A nanobody against this site on QueH, the epoxyqueuosine reductase of Thermotoga maritima, faced a mixed chemical problem: a largely helical surface on which exposed hydrophobic side chains lie among acidic and basic ones. All structures and binding outcomes here were computed, and none was measured.

The target sequence: MGTVLIHVCCAPDLLTTIFHVRDAEFFFYNPNIQPLSEYEKRREAVDKVANHFSLNVRYGEYSTEEIRKWYTAVKDYKDLGEGSKRCERCISFLLERTAQEARKRGHESFSTTLLASPRKNLPMIENIGKTIEEKYGVKFFFKNFRKGGAYQEGVRLSKELGIYRQNYCGCVFSLLERREKHAEISRKRGHM

The starting nanobody, numbered sequentially rather than by an antibody scheme: EVQLVESGGGLVKPGGSLRLSCAASGRTFNKAINAWFRQAPGKEREFVSAILPSGFVLYADSVKGRFTISRDNAKNSLYLQMNSLRAEDTAVYYCAALGFDEGDDPDGIEDYWGQGTLVTVSS

Backbone model:
Amino acid sequence: MGTVLIHVCCAPDLLTTIFHVRDAEFFFYNPNIQPLSEYEKRREAVDKVANHFSLNVRYGEYSTEEIRKWYTAVKDYKDLGEGSKRCERCISFLLERTAQEARKRGHESFSTTLLASPRKNLPMIENIGKTIEEKYGVKFFFKNFRKGGAYQEGVRLSKELGIYRQNYCGCVFSLLERREKHAEISRKRGHM
Amino acid sequence: EVQLVESGGGLVKPGGSLRLSCAASGRTFNKAINAWFRQAPGKEREFVSAILPSGFVLYADSVKGRFTISRDNAKNSLYLQMNSLRAEDTAVYYCAALGFDEGDDPDGIEDYWGQGTLVTVSS
Repeated sequence: MGTVLIHVCCAPDLLTTIFHVRDAEFFFYNPNIQPLSEYEKRREAVDKVANHFSLNVRYGEYSTEEIRKWYTAVKDYKDLGEGSKRCERCISFLLERTAQEARKRGHESFSTTLLASPRKNLPMIENIGKTIEEKYGVKFFFKNFRKGGAYQEGVRLSKELGIYRQNYCGCVFSLLERREKHAEISRKRGHM
Repeated sequence: EVQLVESGGGLVKPGGSLRLSCAASGRTFNKAINAWFRQAPGKEREFVSAILPSGFVLYADSVKGRFTISRDNAKNSLYLQMNSLRAEDTAVYYCAALGFDEGDDPDGIEDYWGQGTLVTVSS
């Protein structure tokens, strides 16, 4: 079988994913992540995991133009909240780019670390992957990456290695929604 | 270490215009999301508009086409031009700089807020 190209959303889900699939090429492509400092922290965390496990990670474009393309794909659903059609459109955008990259580079299949996330709708991601497979002629490799103790091992390794763990999905709309629930004045925020 | 000071609020009649300003001190403010939020009496704080570090702008649907956000990097300042004002725009308006990276600190990400400026739209 040819090498699978796996979209990487974040380091914790990557740790869970490699429990099942390590002989792969990984593709960190996330124009959805805002602000730049959050993107950089997630990228650094992925790079740390990649170095520790000798993974082959390619870093996709994070530019004003790529961010605009992402925004255009999701803007009509921006007010629907996390987990809604907005997130479906966001995942579709990311996976379509991953399939295009897989085709360009001669991979036979593509997948995503989003299948390791405990809060994602796996049937919805499978349907997105099948639609993209038909469009681009690159197989979607579907697997529940959380199974077999992988999720627990990913959490354990994340803590052991001191991996940055995000506290929102990364998209600007989720970030702004979280800020709407704060007290009237906040001077400083910290989290563990 | 970042201080944000809003100005330009006041009393205006429906259909009128105001321009809010937010001056930042301490750090270069354009590496964060620069945003306006507002809070009307008895309501939760709501998003109004933002500029991303990339320069891309966002608006809440309720203000789209009436409000224009802008940023002057040389003056380290954020602006909100508010046109066609309505009674429901009455609120305290807050400037925010969201998502500063604090270096190697485990808490890593900081938000800064101004004290607010009152906008009253009334006959």

In the starting model, the binder's CDR2 lay against target Thr64, Arg68 and Tyr71, while CDR3 reached the target helix bearing Ser37, Glu38 and Lys41. Framework residues Phe37, Phe47 and Trp113 together covered target Leu176, Arg179 and Glu180.

The first candidate, I33T/F56L, scored below the starting design. Ile33 in CDR1 had rested on target Pro35 and Leu175, and Phe56 in CDR2 on target Arg68 and Tyr71. Both replacements removed hydrophobic surface, but the new complex could not be modelled reliably, and neither could be blamed alone.

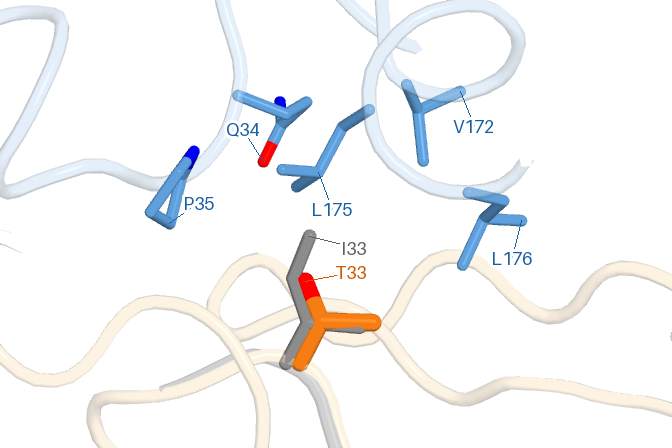
The I33T replacement, old side chain in gray and new in orange, with target Pro35 and Leu175 among the residues in blue. Throughout, dashed lines are the polar contacts of just the one model drawn; the discussion ignores those that don't recur across predictions.

D111V, in CDR3, was expected to hurt. The binder's aspartate had formed a salt bridge with target Arg179, which valine cannot do. That loss was a plausible cause, although the new pose was too uncertain to confirm it.

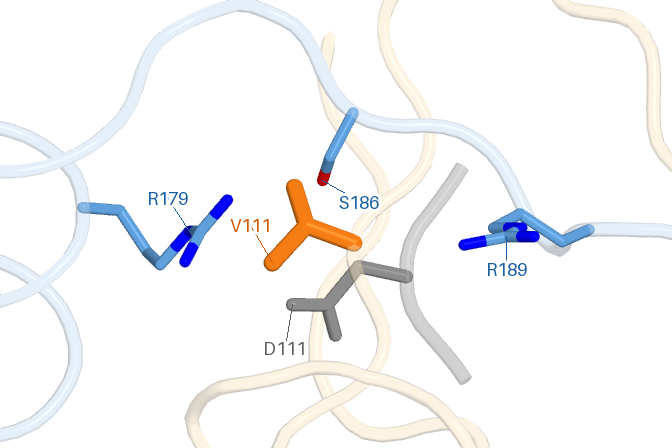
D111V with target Arg179, Ser186 and Arg189.

I33Y also scored below the start. No dependable pose emerged, but a bulky phenol may have suited the space by target Pro35 and Leu175 less well than a compact aliphatic side chain.

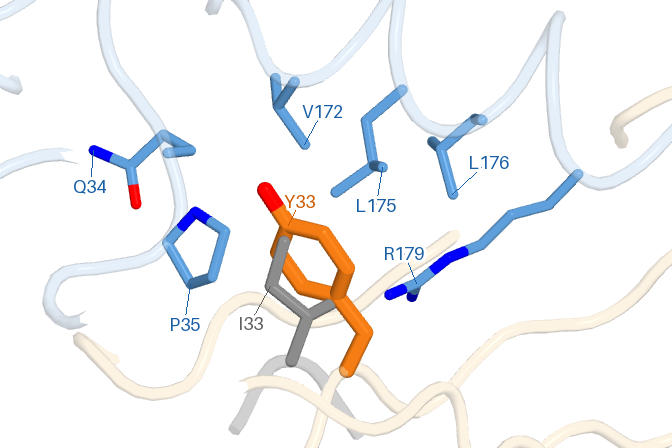
I33Y with target Pro35, Val172 and Leu175.

The CDR3 pair G108W/Y112D was expected to hurt, leaving the starting design as the current lead. Binder Gly108 had only grazed target Lys41, and binder Tyr112 had no consistent partner. With the new pose unresolved, the contacts offered no explanation.

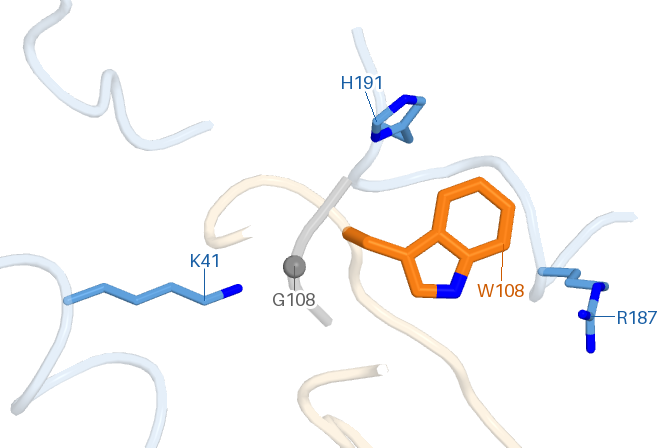
G108W with target Lys41, Arg187 and His191.

I109L scored above the start and became the current lead. This CDR3 residue lay against target Glu38 both before and after. Moving the branch point one carbon outward preserved its hydrophobicity, so the gain presumably came from shape or backbone preference.

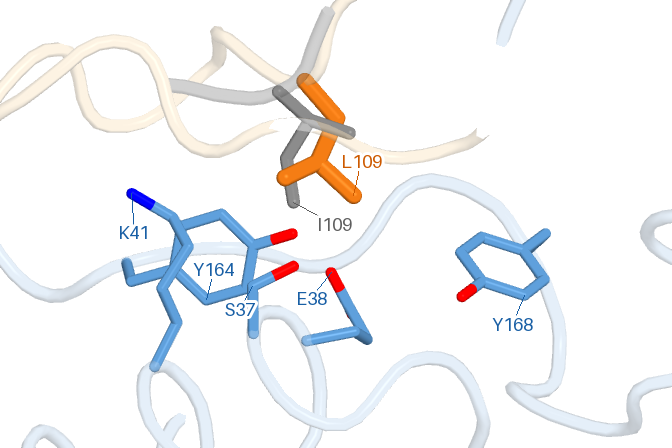
I109L with target Ser37, Glu38 and Lys41.

On that background, L52F/D111L scored far below the current lead. Leu52 in CDR2 had contacted target Gln34, and binder Asp111 had paired with target Arg179. The candidate could not be placed with confidence. Losing the salt bridge again seemed a likely cost, though the larger ring at position 52 may have contributed.

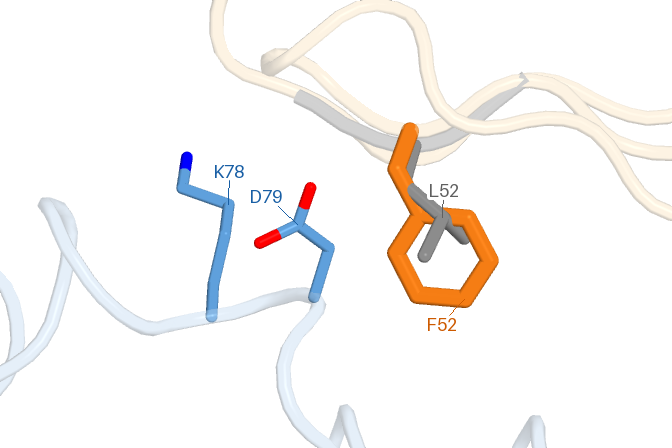
L52F, with the old binder laid onto the new pose, and target Lys78 and Asp79.

S54I was expected to help and was carried forward with Leu109. In CDR2, serine had touched target Thr64 and made a backbone hydrogen bond with it, whereas isoleucine settled against target Ile67. Pairing two aliphatic side chains probably outweighed the lost polar contact. Nearby, binder Leu52 and Leu58 gained contacts with target Val172 and Phe173, respectively, while binder Pro53 lost target Leu36.

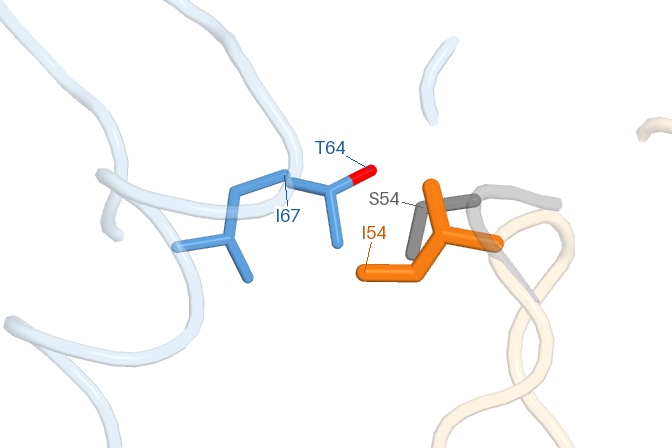
S54I with target Thr64 and Ile67.

With F56Y, the design scored below the current lead. The binder's ring kept target Tyr71 and added Arg68, so the local contacts did not explain the decline. The extra hydroxyl may have shifted the fit, since binder Leu58 lost target Val172 and framework Asp61 lost its salt bridge to target Lys78, although contacts formed elsewhere.

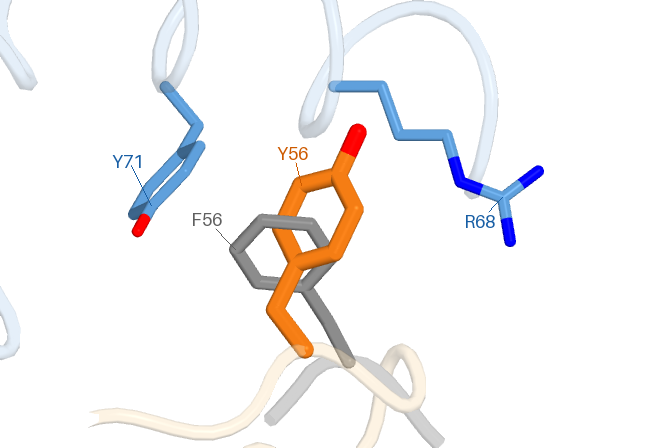
F56Y with target Arg68 and Tyr71.

D101Y/D105W scored about level with the current lead and was not kept. In CDR3, Tyr101 exchanged a salt bridge with target Lys41 for packing against Ser37 and Lys41, and Trp105 reached target Tyr164 from a previously unengaged position. Meanwhile, binder Leu109 lost target Pro35, Glu38 and Lys41, suggesting that the aromatics merely traded one set of contacts for another.

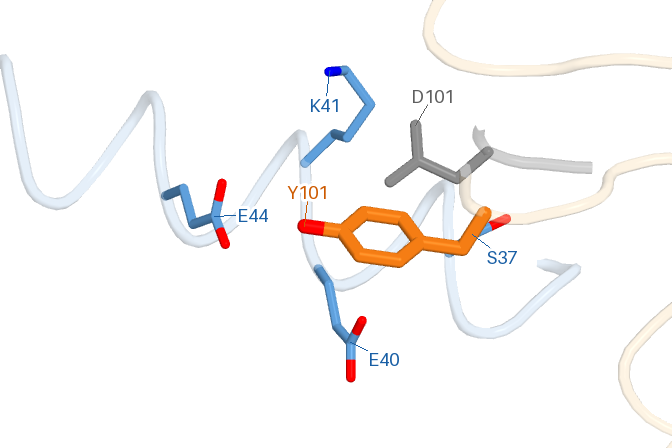
D101Y with target Ser37, Glu40 and Lys41.

P53H/F56L scored far above the current lead, and both CDR2 replacements were carried forward. Pro53 had only brushed target Gln34 and Pro35, whereas histidine extended to target Leu36 and Tyr62. Binder Leu56 retained target Tyr71 and added Arg68. In CDR1, Lys31 gained main-chain hydrogen bonds to the backbone of target Leu36 and Ser37, though some packing was lost elsewhere. The two loops may have seated more closely, but neither replacement was tried alone, so the credit belonged to the pair.

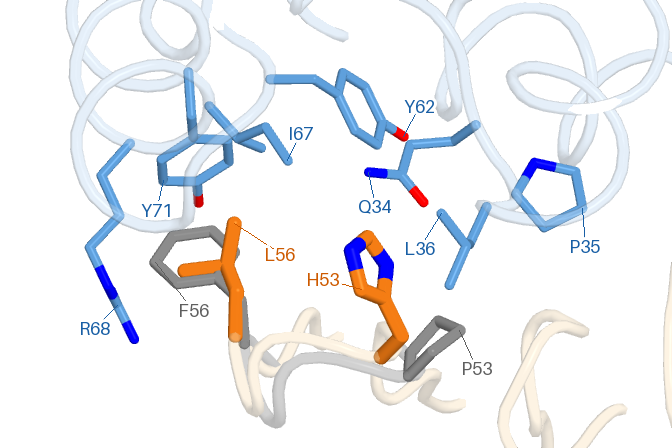
P53H/F56L with target Leu36, Tyr62, Arg68 and Tyr71.

L56T/L109K was expected to hurt badly. Binder Thr56 kept target Tyr71 but lost Arg68, while binder Lys109 left target Lys41 and gained a salt bridge to Glu38 and a hydrogen bond to Tyr164. Those polar gains apparently could not offset reduced packing and the loss of backbone bonds from binder Lys31, although the two replacements' effects could not be separated.

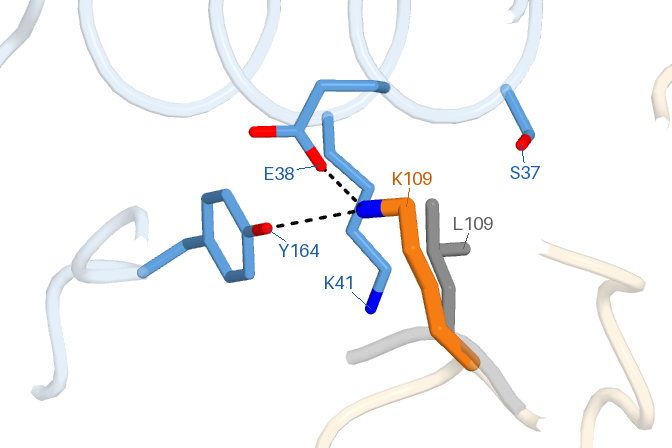
L109K with target Glu38, Lys41 and Tyr164.

D107S/G108E made little predicted difference, and the current lead stood. In CDR3, Ser107 made only glancing contact where aspartate had no steady partner, while Glu108 replaced a barely engaged glycine and formed a salt bridge with target Arg189. Such pairs often yield little when exposed to water, and framework Arg45 also lost its hydrogen bond to the backbone of target Arg179.

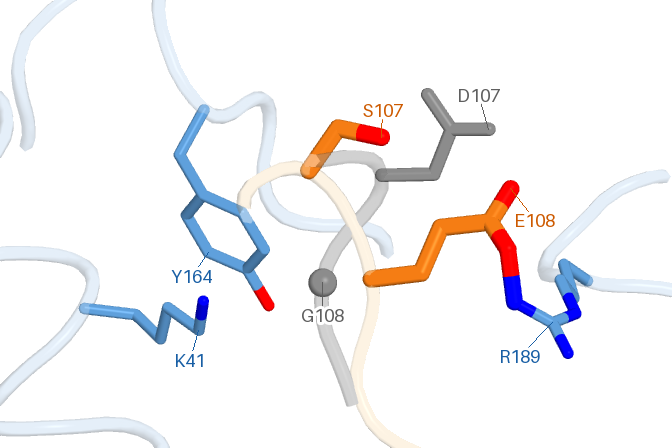
D107S/G108E with target Lys41, Tyr164 and Arg189.

The L109D candidate scored below the current lead. The binder's leucine had spanned target Ser37, Glu38 and Lys41; aspartate hydrogen-bonded to Ser37 and paired with Lys41, but binder Lys31 again lost backbone bonds. A charge at position 109 may have cost more in desolvation and displacement than its new partners repaid.

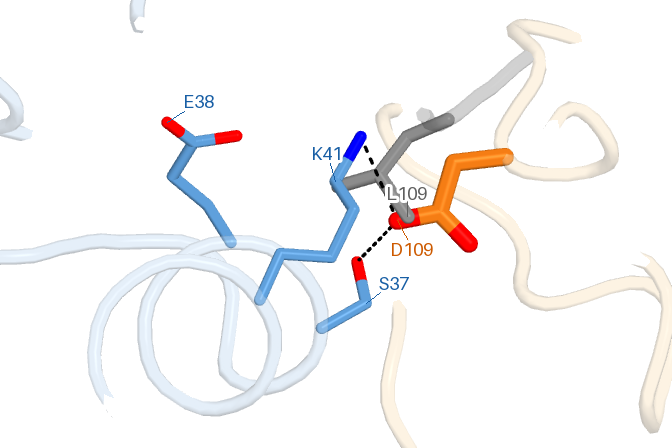
L109D with target Ser37, Glu38 and Lys41.

D101E was expected neither to help nor to hurt and was set aside. By then, binder Asp101 only skimmed target Ser37 and Lys41. The longer glutamate approached the like charge of target Glu40 without evident penalty, suggesting a tolerant position.

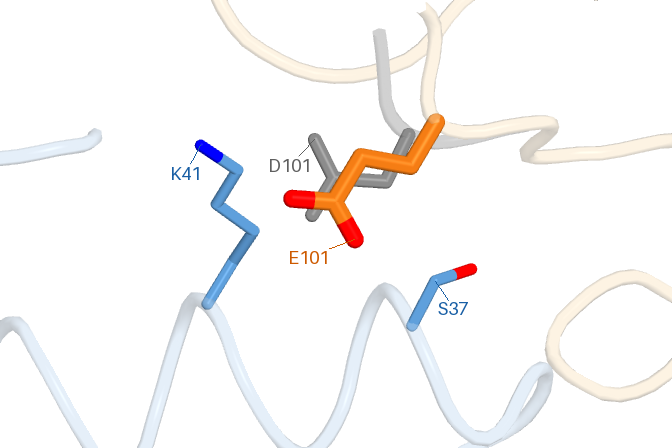
D101E with target Ser37 and Lys41.

The best design overall carried P53H/S54I/F56L/I109L and scored far above the start, with a confidently predicted interface.

Its sequence: EVQLVESGGGLVKPGGSLRLSCAASGRTFNKAINAWFRQAPGKEREFVSAILHIGLVLYADSVKGRFTISRDNAKNSLYLQMNSLRAEDTAVYYCAALGFDEGDDPDGLEDYWGQGTLVTVSS

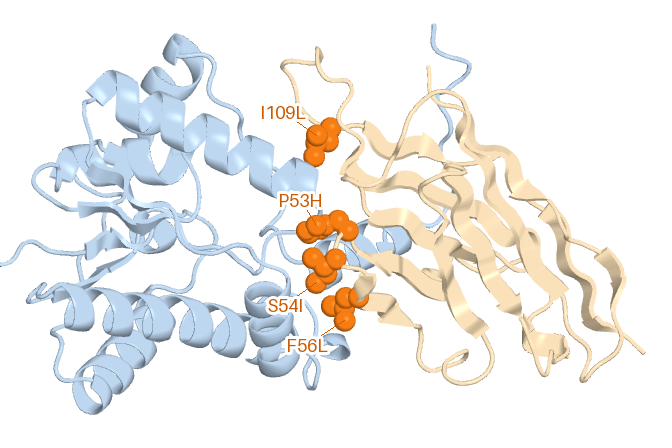
The final complex, with the target in pale blue, the binder in pale orange and side chains that differ from the start as orange spheres.

The predictions favored a binder whose CDR2 packed broadly against QueH: an aliphatic Ile54 on target Ile67, and His53 together with Leu56 covering target Leu36, Tyr62, Arg68 and Tyr71. At binder position 109 they preferred leucine, despite the charged surroundings. They also favored keeping a compact hydrophobe at 33 and an acid at 111, opposite target Arg179. The framework aromatics Phe37, Phe47 and Trp113 supported the modelled interface around that arginine, though they were never varied.

Extra aromatics or rearranged charges along binder positions 101 to 108 brought no predicted gain. The changes to avoid were tyrosine at 33 or 56, a hydrophobe at 111 and a charge at 109, where new salt bridges came with the loss of backbone hydrogen bonds between binder Lys31 and target Leu36 and Ser37.